Editing a nanobody against a bacterial NADP oxidoreductase

The target is a bacterial NADP oxidoreductase, or possibly one domain of it, with this sequence: MALGHAQALADKVVVDICNPVDFSTFDSLVTPPGVATATLIAAEAPEARFVKAFNTTFAGTLAGGEVDGQPLDVFIATDDEAARTTVTEFVQSAGLNPVDCGPLRRAVELEAFQFVHMTLQDRLGLNWSSAIKILA

The site combines a loop bearing two phenylalanines with a neighbouring helix and a tryptophan just beyond it. The binder starts as this nanobody: QVQLQESGGGLVQAGGSLRLSCVASGRISSISNMVWFRQAPGKERKFVAAIWGGMINYAESVKGRFTISRDNAKNTVHLQMNSLKPEDTAVYYCHSRDGRVDDDYWGKGTQVTVSS

Predicted structure:
Amino acid sequence: MALGHAQALADKVVVDICNPVDFSTFDSLVTPPGVATATLIAAEAPEARFVKAFNTTFAGTLAGGEVDGQPLDVFIATDDEAARTTVTEFVQSAGLNPVDCGPLRRAVELEAFQFVHMTLQDRLGLNWSSAIKILA
Amino acid sequence: QVQLQESGGGLVQAGGSLRLSCVASGRISSISNMVWFRQAPGKERKFVAAIWGGMINYAESVKGRFTISRDNAKNTVHLQMNSLKPEDTAVYYCHSRDGRVDDDYWGKGTQVTVSS
């Protein structure tokens, strides 16, 4: 989808919330090992200010804004410092906790860990209402 | 004991609609994933649409015409097929994976025939 709109995205902050799940098997991601969907899309639209964020947050949990009485963590990865600030401020304004993960290439690990999180829903009976959070 | 059962197939004219259902029973009834595949005569089984939790994916050939949905109360996944074309003629199978025990489950299929 994003590839067909590369020119229209110039200078826009584009937030990639997606995980590249193989929906035919439910047992893998479709991207090659070590490759995040976010970095492939960013390479096709270099004028866009690309940010990986919200990929670890289920829609139902996000609507409530918290898990176990604590605000949700929103993990943010990007190579664009101005876009990082914009998304961080948006997350804070929504009452959520931004977590700066550094460069966009961290999307590889974020997509992989969220995939594990998805597989845990049935395994642990979490009913798609769990969240990943850093406790320190 | 573990069973996926498709229903709702039949004969319909081009441009018509059908609604398929896939009911899960046994331990698979609690699994949050379901995918529809279809197989035309002499062809390989092909992906149509999937749902996993609340996430949905469609084959490009059916986007905008087919809608997958889940009724959690009845352990049923539906495939609403609108604007049917002769090339949609196939046996439609539902499939679910129980990753807890690394097992795959398939229904026996329901025939959809679209006449021109």

Numbering runs sequentially along each chain and follows no antibody scheme. Nothing here is measured in a lab; every structure and outcome is a computed prediction.

In the starting model, W52 of the binder's CDR2 lies among the target's V21, F23 and F26 from the loop, F115, M118 and T119 from the helix, and W128. CDR1 spans target F26, D122 and W128, while framework residues F37 and F47 rest against the loop. In CDR3, R97 forms a salt bridge with target D27. This design is the first lead, and each variant is built on whichever lead is current.

The first variant combines G53→P in CDR2 with R100→S in CDR3, and the predicted complex is far weaker. Binder G53 only grazes target W128, whereas R100 lies against D122 and R123. Proline may distort the backbone beside W52, and serine gives up most of arginine's reach. The variant cannot be placed reliably on the target, so either edit could be responsible.

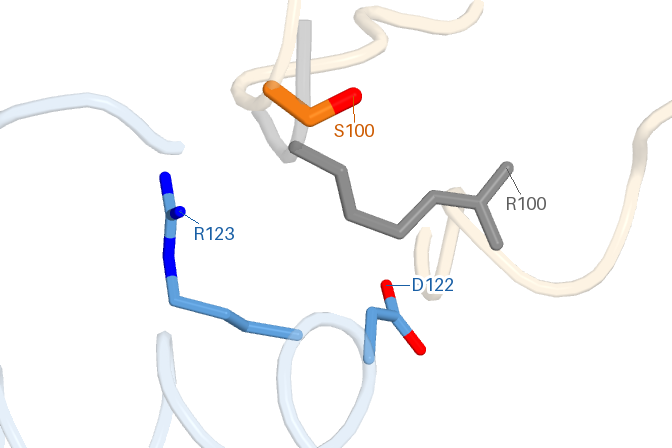
R100→S with the variant laid onto the earlier pose, showing the old side chain in gray, the new one in orange and target D122 and R123 in blue. Dashes in these pictures mark polar contacts in a single prediction; some don't hold up in repeat predictions, and the text doesn't count them.

For S30→P in CDR1 with H95→Y in CDR3, predicted binding deteriorates sharply relative to the starting design. Both original residues are marginal contacts, S30 with target D122 and H95 with target S24. No dependable pose emerges, and those faint contacts hardly explain the loss, though a stiffened CDR1 or a bulkier ring by the target loop might.

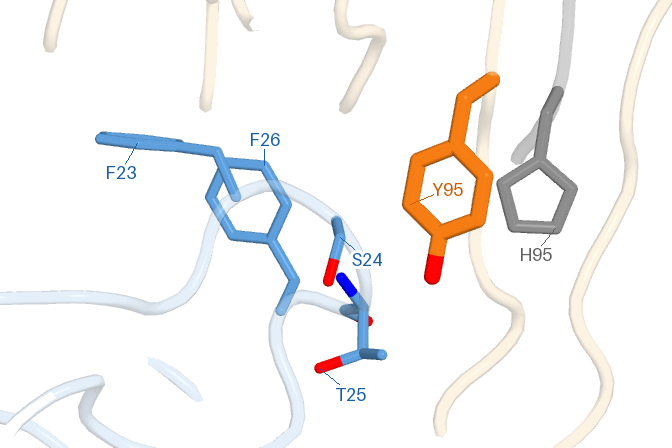
H95→Y beside target F23, S24, T25 and F26.

With V35→A in CDR1 and H95→K in CDR3, predicted binding goes up. The smaller alanine still touches target F26, and the lysine, a flexible chain ending in a good donor, hydrogen bonds to the backbone of target S24. Elsewhere, binder R97 gains contact with F26 while I31 loses its contact with D122. The new bond is a plausible cause, but the two edits cannot be separated. Both go forward in the current lead.

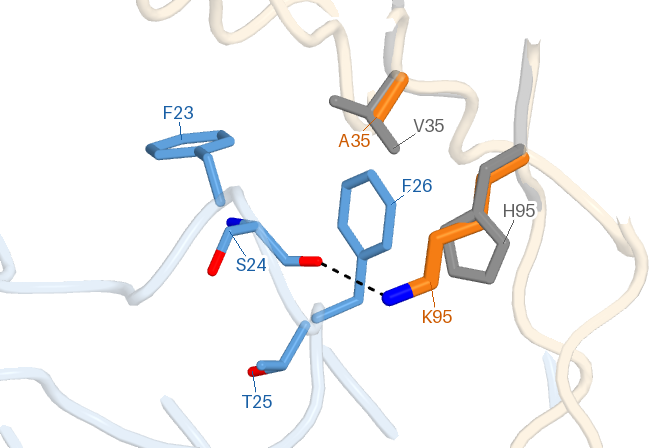
V35→A and H95→K with target F23, S24, T25 and F26.

When S30→T, N33→S and A50→L are introduced, the modelled complex is much weaker. In the lead, S30 skims target D122, N33 of CDR1 lies against F26, and A50 of CDR2 meets both F23 and F26. Leucine may crowd those rings and serine may fall short of F26, but there is no trustworthy pose in which to check.

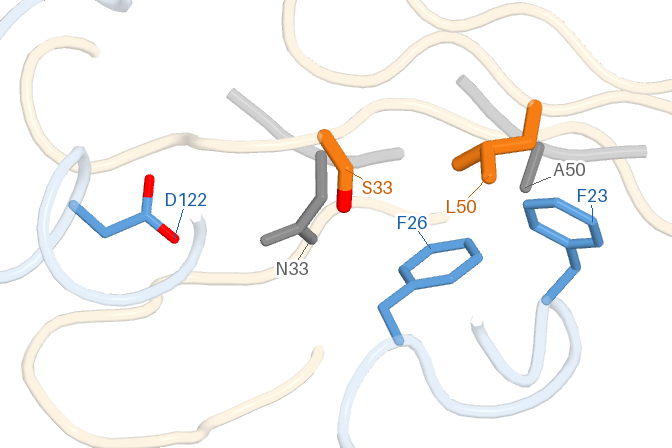
A50→L and N33→S near target F23, F26 and D122.

For N33→V, A50→G and K95→Y, computed binding deteriorates greatly against the current lead. Glycine removes the methyl that meets target F23 and F26, valine puts a branched, nonpolar group in place of the amide beside F26, and tyrosine removes the amine that bonds to S24. The binder's placement becomes uncertain, and any of these could contribute.

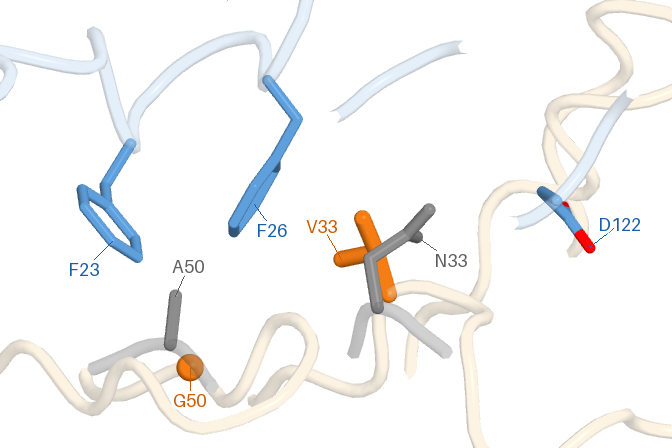
N33→V and A50→G near target F23, F26 and D122.

With S32→T alone, in CDR1, predicted binding goes up. Threonine keeps serine's hydroxyl, and the hydrogen bonds to target D122 and W128 survive, including the one from the binder's backbone to D122. Packing against W128 drops away in this model, while binder S30 gains a hydrogen bond to the backbone of D122. The branched side chain may steady CDR1 in a shape that suits these bonds. T32 joins the current lead.

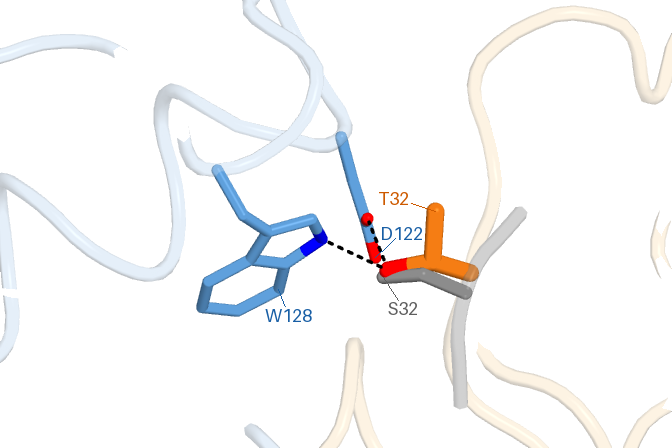
S32→T with target D122 and W128.

When S30→V and K95→Y are introduced, the predicted complex is far weaker. Valine has no hydroxyl and merely brushes target D122, where serine bonded to the backbone. Tyrosine lies against target F26 but forfeits the bond to S24. The added aromatic contact apparently does not make up for the polar ones lost.

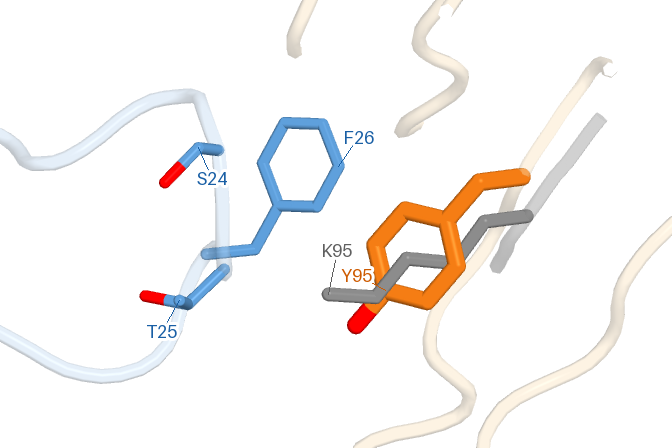
K95→Y beside target S24, T25 and F26.

For W52→L and N57→L, both in CDR2, expected binding deteriorates steeply. In the current lead, W52 bridges the hydrophobic residues of the target's loop and helix and also hydrogen bonds to D122, while N57 rests on F23. Leucine can supply neither the indole's breadth nor its donor. That makes W52→L the likelier culprit, although the paired edits and an unresolved pose leave it open.

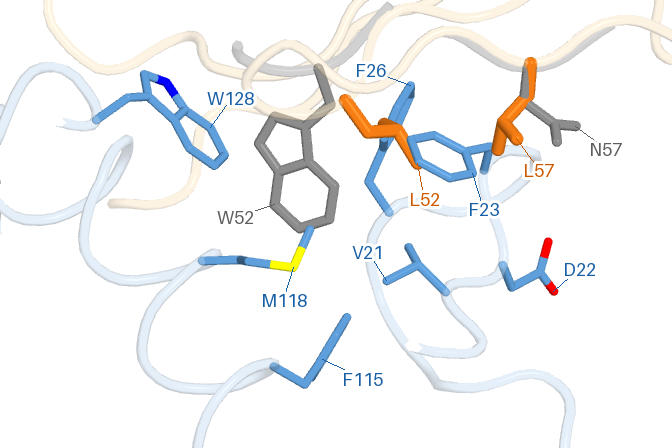
W52→L and N57→L with the variant laid onto the earlier pose, among target V21, F23, F26, F115, M118 and W128.

With T32→W, predicted binding goes down. The tryptophan lies against target D122, N127 and W128, but threonine's hydrogen bonds are gone, as is the one from binder S30. Binder D102 trades an unfavourable approach to target D27 for a salt bridge with R123, without rescuing the variant. Position 32 seems to gain more from a small hydrogen bonding group than from surface area.

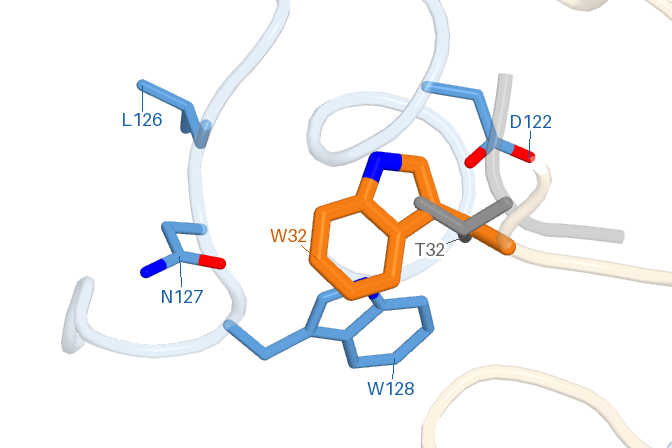
T32→W with target D122, L126, N127 and W128.

When W52→I is introduced by itself, the modelled complex is far weaker. Isoleucine still reaches target F23, F26 and W128, but loses V21, the helix residues F115, M118 and T119, and the bond to D122. Binder S30 and T32 lose hydrogen bonds too, and new links from G99 to target D122 and from D102 to R123 do not compensate. Hydrophobicity alone appears insufficient here, probably because it takes a broad ring to span loop and helix.

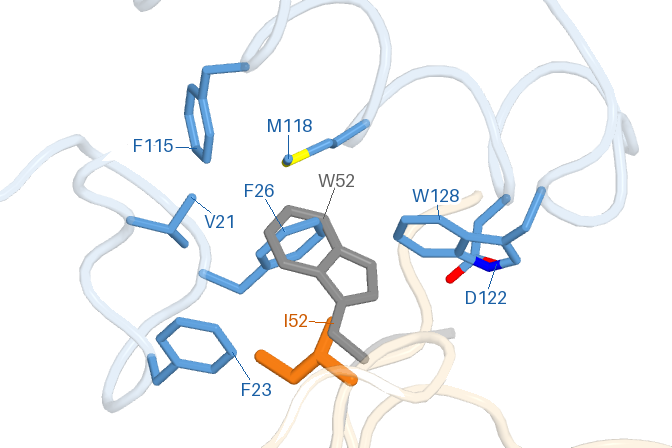
W52→I among target V21, F23, F26, F115, M118, D122 and W128.

For N33→M with N57→L, predicted binding deteriorates badly. In the current lead, N33 touches target F26 and hydrogen bonds to D122, and N57 touches F23. The variant docks differently, with M33 against target A63 and L57 against L62. These contacts more likely reflect a lost fit at the original site than a useful alternative.

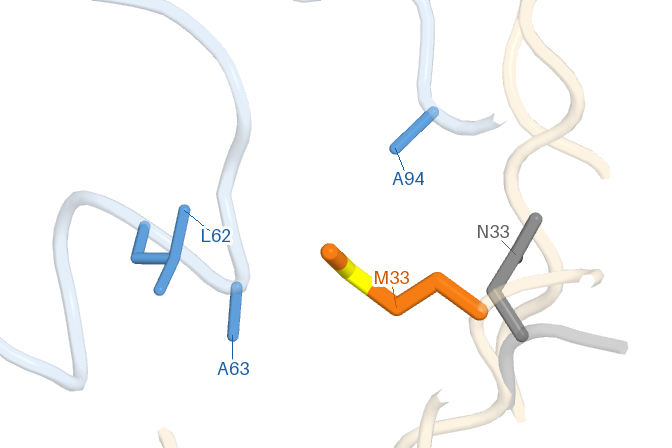
N33→M with the old binder laid onto the new pose, near target L62, A63 and A94.

With M34→K, M55→L and G99→N, one in each CDR, computed binding goes up. Position 34 only grazes target F26 before and after. L55 keeps methionine's hydrophobic contacts with F23 and M118 but lets go of W128. N99 retains the binder's backbone bond to target R123 and uses its amide to reach the backbone of T119. Meanwhile binder I31 regains contact with D122 and S30 loses its bond there. The added bond to the helix is an attractive explanation, though no variant isolates it. All three edits enter the current lead.

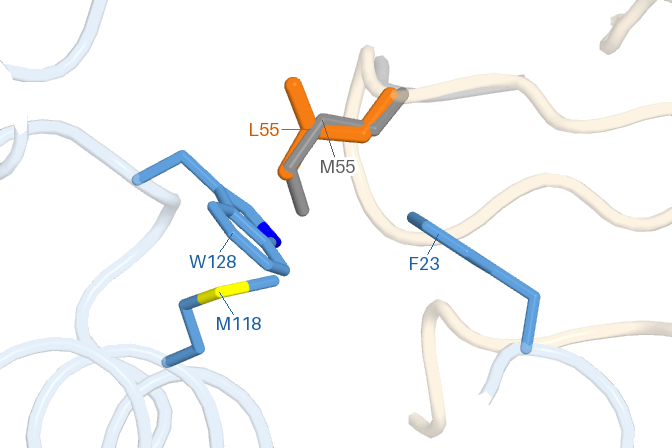
M55→L with target F23, M118 and W128.

When I31→L and N33→Y are introduced in CDR1, the predicted complex is much weaker. Leucine touches target D122 as isoleucine does. Tyrosine stays on F26 and bonds to the backbones of F23 and S24, but gives up asparagine's bond to D122. Although binder T32 gains packing against D122, W52 loses its bond to that residue, and A35 and A50 both lose F26. The larger ring seems to make its own contacts at its neighbours' expense.

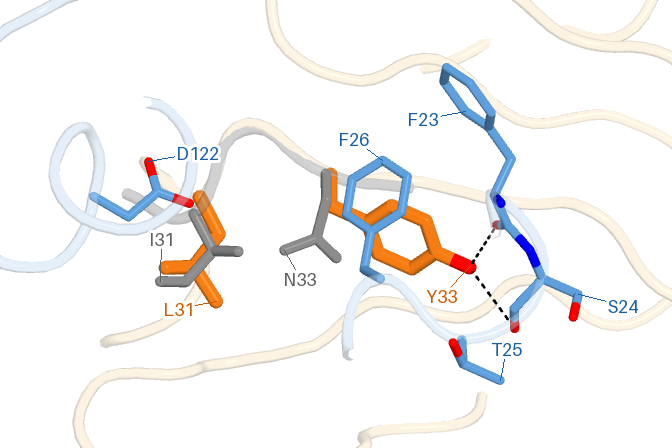
N33→Y and I31→L with target F23, S24, T25, F26 and D122.

For N33→D, A50→R and N57→H, modelled binding deteriorates severely. No convincing pose remains, so the reasoning rests on the lead. There, aspartate would set a negative charge beside target D122, arginine would push a long, charged chain against F23 and F26, and histidine would alter the contact with F23.

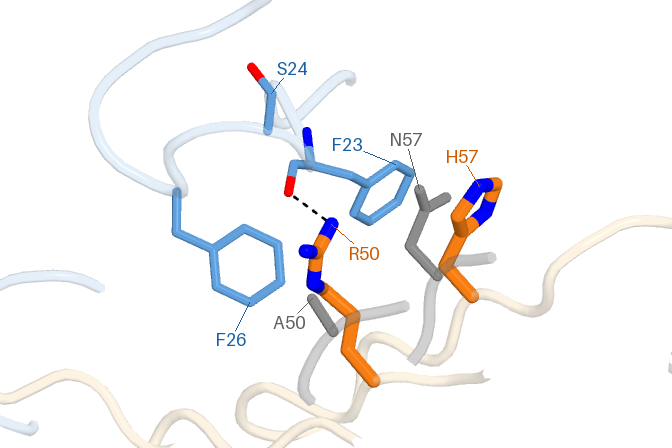
A50→R and N57→H near target F23, S24 and F26.

With N99→W, predicted binding goes down. The indole spreads over target F26, D27, F115, T119, D122 and R123, but the hydrogen bonds to T119 and R123 disappear. As at position 32, wider contact appears to be a poor exchange for well-placed polar bonds, and N99 stays.

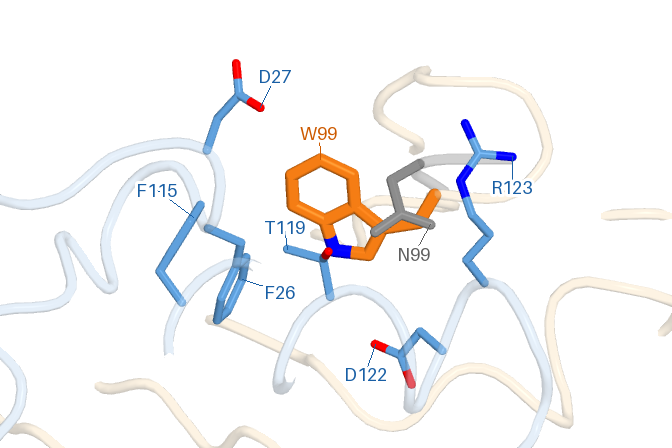
N99→W among target F26, D27, F115, T119, D122 and R123.

The best design overall carries S32→T, M34→K, V35→A, M55→L, H95→K and G99→N. It is predicted to bind far better than the start, with a confidently modelled interface. Its sequence is: QVQLQESGGGLVQAGGSLRLSCVASGRISSITNKAWFRQAPGKERKFVAAIWGGLINYAESVKGRFTISRDNAKNTVHLQMNSLKPEDTAVYYCKSRDNRVDDDYWGKGTQVTVSS

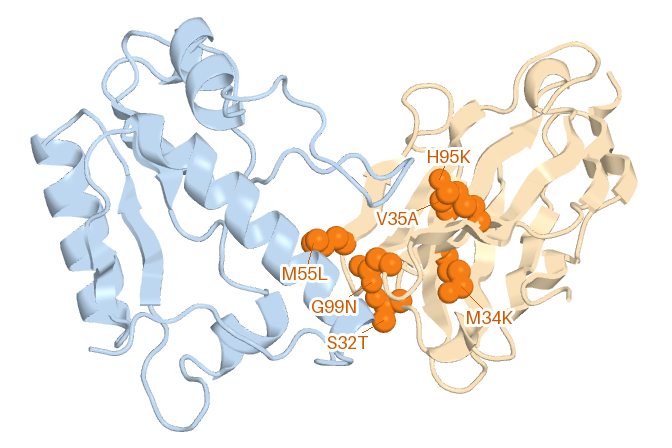
The whole final complex, with the target in pale blue, the binder in pale orange and side chains that differ from the start as orange spheres.

The predictions favor a binder with a hydrophobic centre surrounded by hydrogen bonds. At the centre they want tryptophan at binder position 52, joining the target's F23 and F26 to its helix and W128 while bonding to D122. Around it, the best design has alanines at 35 and 50 against the phenylalanine loop, with F37, F47, L55 and N57 completing the packing. The favored polar groups are threonine at 32 for target D122 and W128, asparagine at 33 for D122, lysine at 95 for the S24 backbone and asparagine at 99 for the T119 backbone. Binder R97 pairs with target D27, though no edit tests it.

The clearest things to avoid, each seen in a single edit, are shrinking W52 to isoleucine and putting tryptophan at 32 or 99. The predictions also disfavor every variant that replaces S30, N33, A50 or N57, puts tyrosine at 95 or introduces a proline, though those edits always come with others. On this surface, they favor modest changes that keep or add hydrogen bonds over bulky ones that simply touch more of the target.